Mutating an antibody Fv against a DUF5666 domain

The binder covers a surface made mostly of β-strands on a DUF5666 domain-containing protein from Chromatiaceae. Charged side chains lie there alongside leucines and small residues.

Target sequence: MHAKPFLVLLLGLMPALAWGAPDLVLELDQTQRLIPSNVRYERLGNSVLISGKMVKPVEGRGRILGHAHVQVLTIDGQILAAIEVPLTNFQPSAKSPQRADFATRIDPLPVGARVIRVRYDASGRTGDAGDPP

Starting Fv: VH: QVQLVQSGAEVKKPGSSVKVSCKASGGISSSYYFSWVRQAPGQGLEWMGGILAVLGEGNYAQKFQGRVTITADESSAYMELSSLRSEDTAVYYCATEELWGDDPVEVYWGQGTLVTVSS VL: DIQMTQSPSTLSASVGDRVTITCRASQNINNYLAWYQQKPGKAPNLLIYKASTLQTGVPSRFSGSGSGTEFTLTISSLQPDDLATYYCQQSNSGRTFGQGTKVEVK

Heavy- and light-chain residues carry the prefixes H: and L:, target residues have none, and numbering is sequential along each chain. All structures and outcomes come from computation and interface scoring, not from experiment. Each trial mutates the reference, the best design so far, and is compared with it.

What happens when H:L52F is combined with H:W100Y? In CDR-H2, H:L52 rests against L49. In CDR-H3, H:W100 lies across S51, G52, K53, D101, F102 and A103, and hydrogen bonds to the backbone of G52 and F102 and, through its own backbone, to K53. The variant is a far poorer predicted binder. It cannot be placed reliably on the target, and either mutation could be responsible.

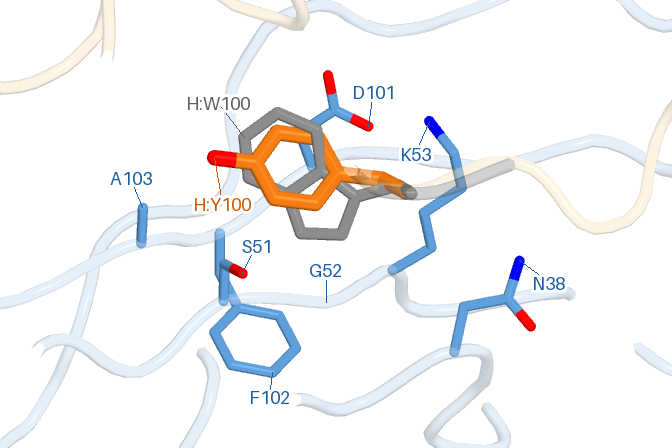
H:W100Y near S51, G52, K53 and D101 to A103, with the old side chain gray, the new one orange and target residues blue. Only one of the repeated predictions is pictured each time, with dashes for its possible hydrogen bonds; the description keeps to bonds found in a majority of the models.

What does L:N30L do in CDR-L1, where the asparagine only grazes D23? The result is far inferior by the score, and its position on the target is uncertain. Leucine is an unlikely partner for a carboxylate, but so faint a contact hardly explains the loss.

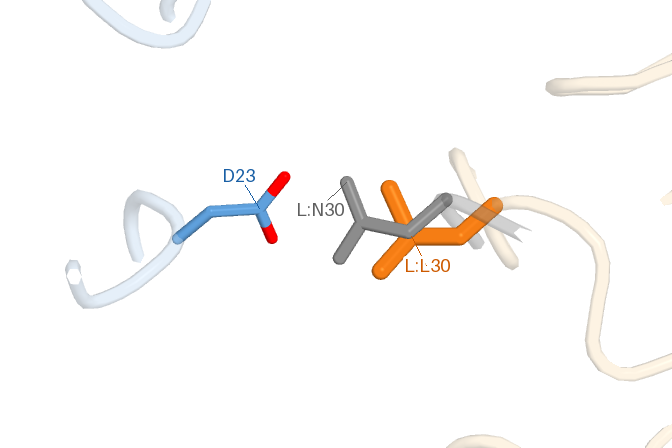
L:N30L beside target D23.

How does the pair H:W100Q and H:D102Y fare? The tryptophan covers the patch around S51 and A103, while the aspartate, also in CDR-H3, just reaches N38. Together they give a much poorer predicted binder with no dependable placement. Glutamine offers no ring for packing, though the loss of the aspartate may matter as much.

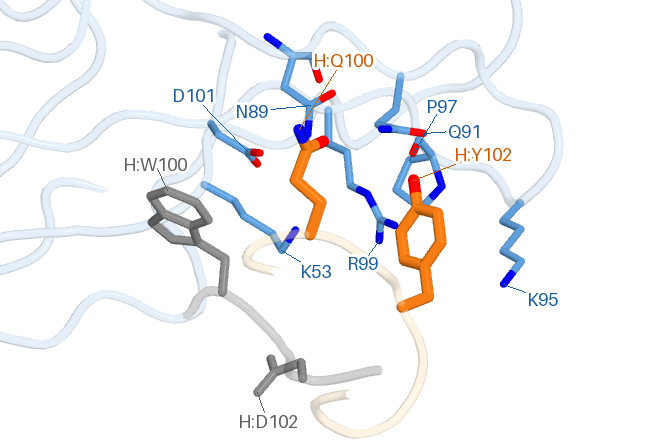
H:W100Q and H:D102Y laid onto the reference pose, with target residues including K53, N89, R99 and D101.

What follows from H:L55Y with L:Q27T? H:L55 in CDR-H2 packs against A103 and T104, and L:Q27 in CDR-L1 has no lasting contact with the target. The variant is inferior by the score and has no reliable pose. This trial alone cannot separate the two effects.

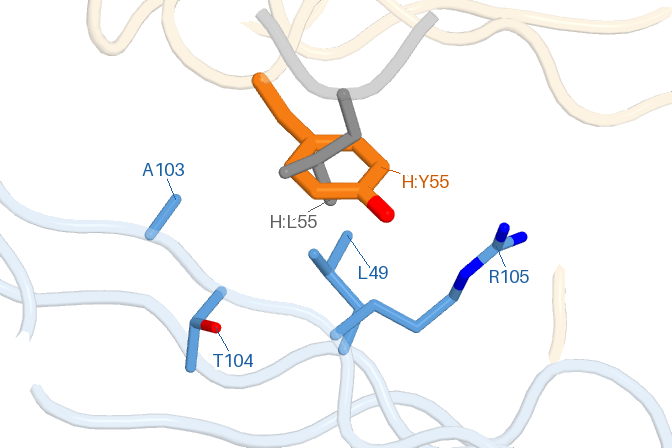
H:L55Y with target L49, A103, T104 and R105.

And what does H:L55Y do by itself at A103 and T104? It too is a poorer predicted binder, again without a settled pose. The tyrosine is therefore enough to cause a loss, perhaps because its long, rigid side chain fits these small residues less well than leucine.

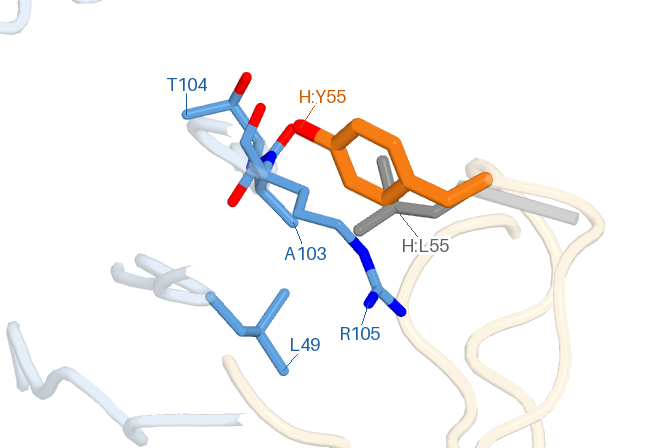
H:L55Y laid onto the reference pose near L49, A103, T104 and R105.

What is the effect of L:N92D and L:S93D in CDR-L3? The asparagine brushes R40, E42 and R43, and the serine hydrogen bonds to the backbone of R43. By the score, the double mutant is far inferior. No trustworthy pose emerges, but two new negative charges might be repelled by E42 despite the arginines nearby.

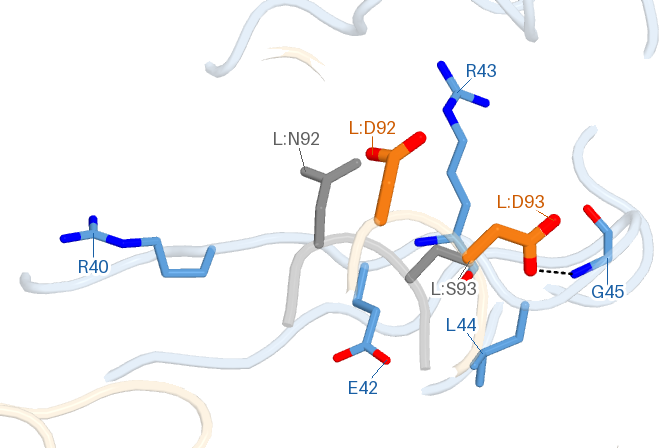
L:N92D and L:S93D along target R40 and E42 to G45.

How does H:D102P change things, given the aspartate's light touch on N38? It yields a far poorer predicted binder that cannot be positioned with confidence. Proline removes the charge and restricts the backbone, and either could disturb CDR-H3.

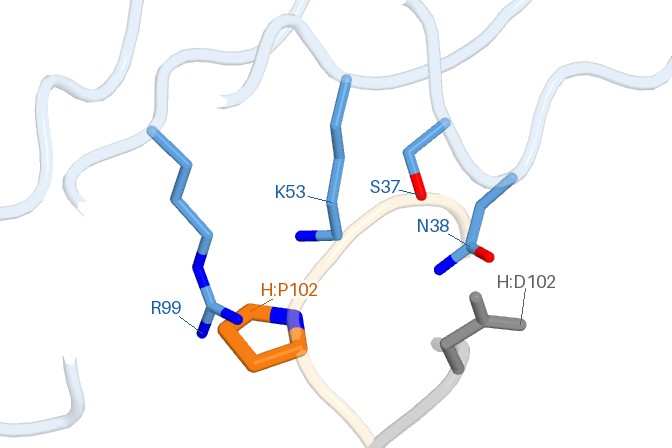
H:D102P laid onto the reference pose near S37, N38, K53 and R99.

What comes of L:Y32A together with L:S93A? The CDR-L1 tyrosine lies against R40, and the serine bonds to the R43 backbone. The pair is much inferior by the score, leaving the binding geometry unresolved. The alanines remove a ring that suits arginine's flat guanidinium group and a hydroxyl able to hydrogen bond, but the cost of each is unknown.

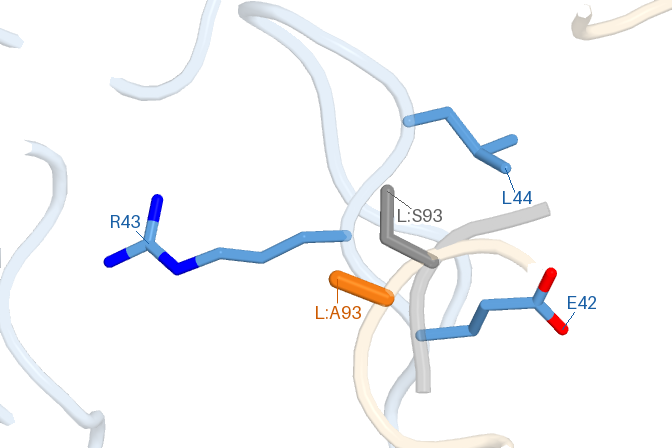
L:S93A beside target E42, R43 and L44.

What about H:D102N, which turns the carboxylate near N38 into an amide? This is also a far poorer predicted binder with an uncertain pose. Asparagine keeps the size and loses the charge, so the carboxylate itself seems to matter, as the proline result also allows. The slight contact with N38 does not show why.

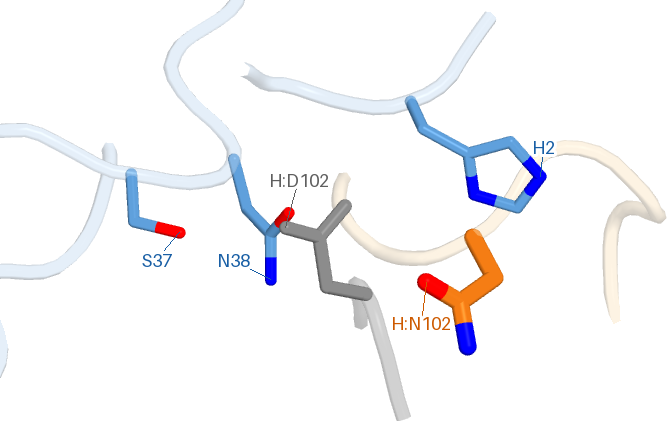
H:D102N with target residues H2, S37 and N38.

How do H:L99Y and L:Q27T perform together? H:L99 in CDR-H3 only skims S51, and L:Q27 makes no steady contact. The variant is a better predicted binder and becomes the reference, with both mutations carried forward. H:Y99 packs against S51 and hydrogen bonds to E42, while L:T27 still has no regular partner. The tyrosine, whose ring carries a hydroxyl out to the glutamate, is the likelier cause, although it is not isolated here.

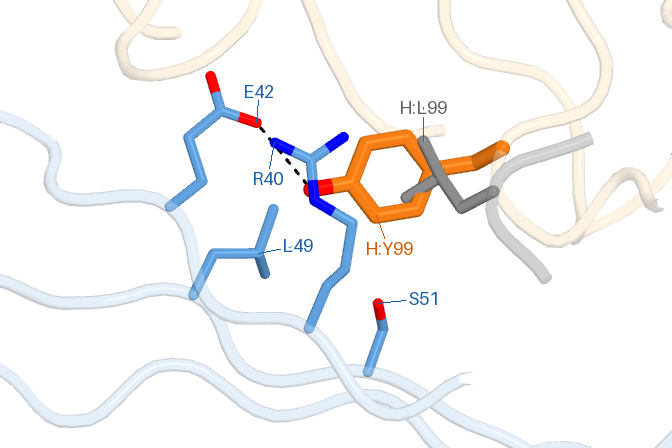
H:L99Y among target R40, E42, L49 and S51.

What does H:Y99N do at the site that touches S51 and bonds to E42? It is inferior by the score. The asparagine loses both contacts and merely grazes N38. The pose shifts, bringing L:R95 near the like charge of R40, and H:W100 loses its bond to G52 and its packing on D101 and F102. Polarity alone appears insufficient, and tyrosine's reach may help hold the loop in place.

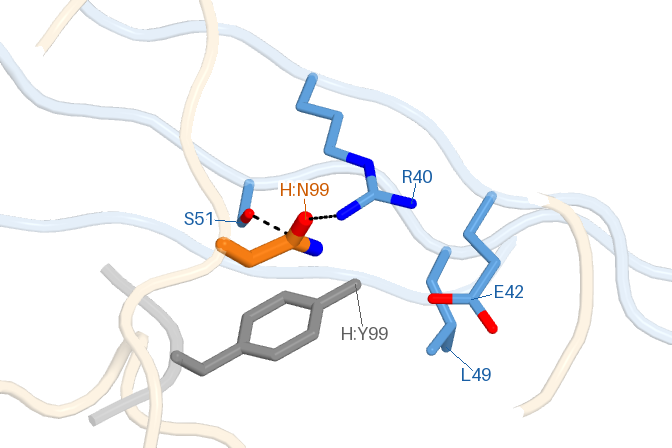
H:Y99N among target R40, E42, L49 and S51.

What happens with H:W100F? In the reference, the tryptophan spans S51 to K53 and D101 to A103, bonding to the backbone of G52 and F102. The mutant is a far better predicted binder and is the new reference. Phenylalanine gives up those two bonds but still packs on S51, D101, F102 and A103, and its backbone bonds to K53. The backbone of H:G58 also gains a hydrogen bond to R105. The smaller ring may let CDR-H2 settle more favorably against the strands.

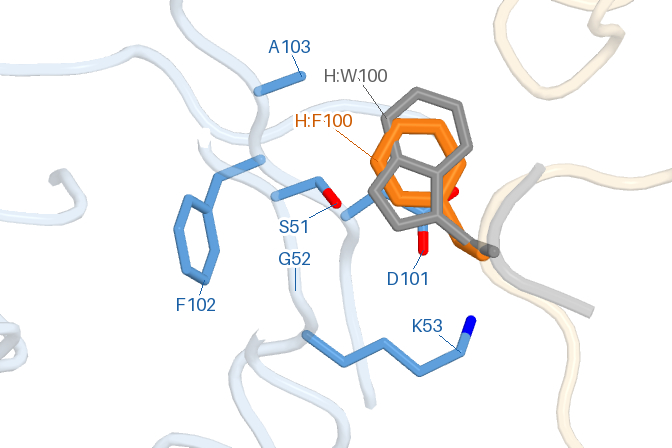
H:W100F over target S51 to K53 and D101 to A103.

What does H:F100L do to that packing on S51, D101, F102 and A103 and the backbone bond to K53? The score puts it down as inferior. Of these contacts, leucine keeps only S51 and D101. H:L55 also leaves A103, and the bond from H:G58 to R105 disappears. Leucine is probably too small and branched to cover the patch as a flat ring does.

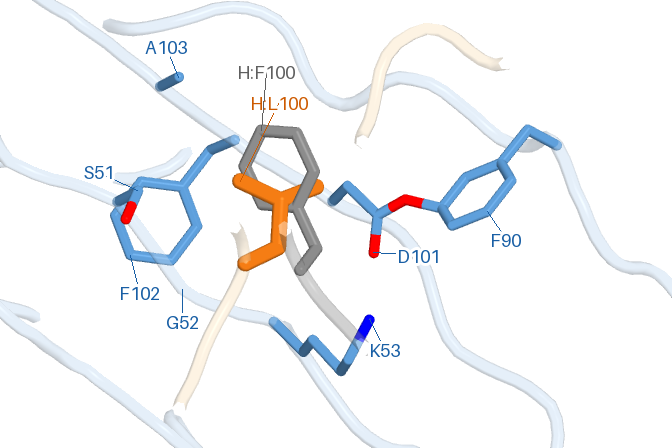
H:F100L with target S51, K53, F90, D101, F102 and A103.

How does H:V54W fare in CDR-H2, where valine rests on T88? It is a much poorer predicted binder. The tryptophan touches T88, F90, F102 and A103, and H:F100 now reaches F90, but H:G58 loses its bond to R105. The bulk may push the loop out of position, so additional contacts need not mean a better fit.

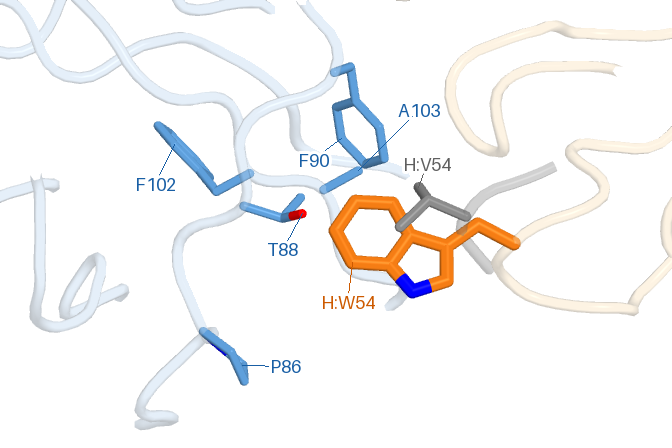
H:V54W with target P86, T88, F90, F102 and A103.

What results from pairing H:F100W with L:S91N? The phenylalanine covers S51 and D101 to A103, while the CDR-L3 serine bonds to R40 through its backbone. The combination is far inferior by the score. L:N91 keeps the R40 bond, and tryptophan regains its broad packing and its bonds to G52 and F102, but the H:G58 bond to R105 goes. Undoing H:W100F could account for the loss, leaving the effect of L:S91N unclear.

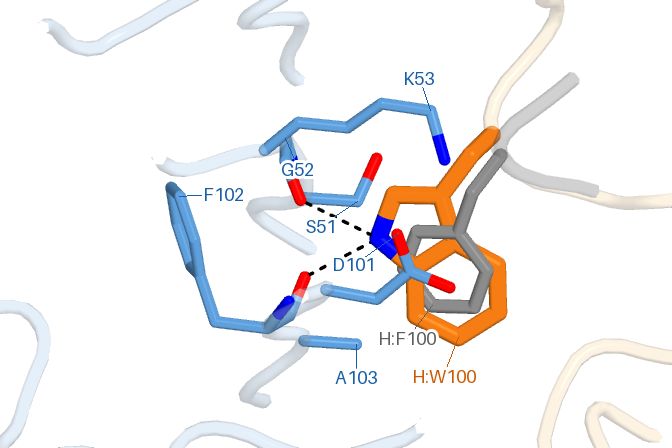
H:F100W over target S51 to K53 and D101 to A103.

What does L:S93K do in place of the serine that bonds to the R43 backbone? It makes a far poorer predicted binder with no reliable placement. A short hydroxyl side chain seems to suit this spot. The earlier aspartate and alanine variants agree, although each carried a second mutation.

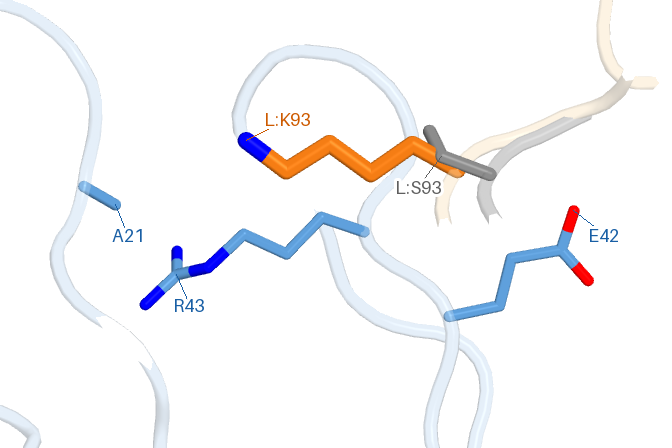
L:S93K near target A21, E42 and R43.

What is the effect of H:E57L on the CDR-H2 glutamate that forms a salt bridge with R105? This variant is far inferior by the score. Leucine still packs against the arginine but cannot balance its charge, which suggests that the ion pair is what counts.

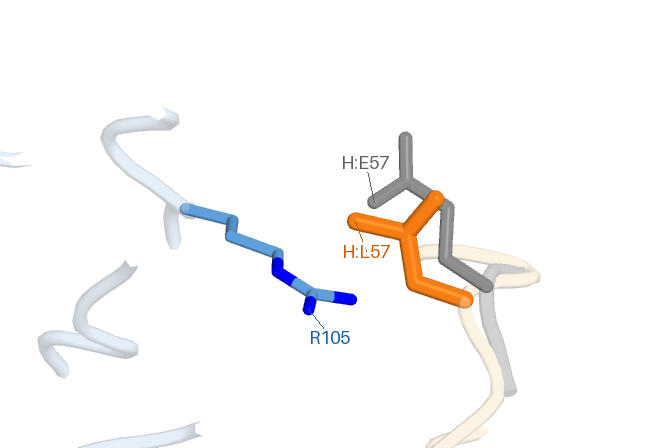
H:E57L beside target R105.

The best design overall carries H:L99Y, H:W100F and L:Q27T. It is a far better predicted binder than the starting Fv, though its modelled interface is only moderately confident.

Final Fv: VH: QVQLVQSGAEVKKPGSSVKVSCKASGGISSSYYFSWVRQAPGQGLEWMGGILAVLGEGNYAQKFQGRVTITADESSAYMELSSLRSEDTAVYYCATEEYFGDDPVEVYWGQGTLVTVSS VL: DIQMTQSPSTLSASVGDRVTITCRASTNINNYLAWYQQKPGKAPNLLIYKASTLQTGVPSRFSGSGSGTEFTLTISSLQPDDLATYYCQQSNSGRTFGQGTKVEVK

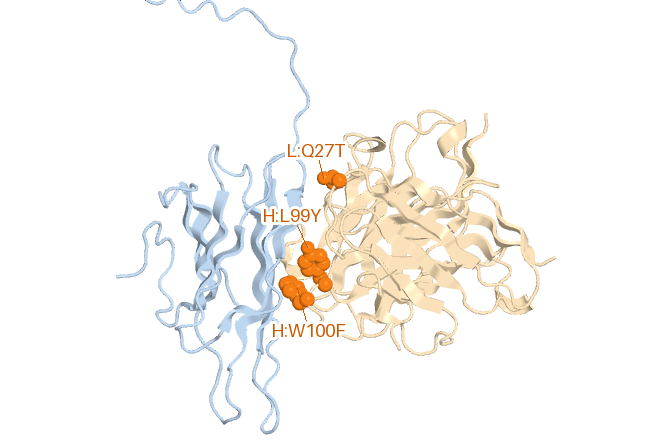
The final complex, with the target pale blue, the binder pale orange and the side chains that differ from the start as orange spheres.

For this target, the predictions favor two aromatic residues in CDR-H3. Tyrosine at H:99 lies on L49 and S51 and bonds to E42. Phenylalanine at H:100 covers S51 and D101 to A103, and does better than tryptophan or leucine. Aspartate, which bonds to N38 in the final model, is preferred at H:102. In CDR-H2 they favor modest aliphatic side chains at H:54 and H:55 against T88, A103 and T104, and glutamate at H:57 opposite R105, which the H:G58 backbone also engages.

The light chain holds the strand from R40 to R43. L:Y32 lies on R40, the backbones of L:S91 and L:G94 bond to R40 and E42, L:S93 bonds to the R43 backbone, and L:R95 pairs with E42, though of these only L:S93 is tested alone. The predictions argue against bulky rings at H:54 and H:55, loss of the negative charge at H:57 or H:102, lysine at L:93 and leucine at L:30.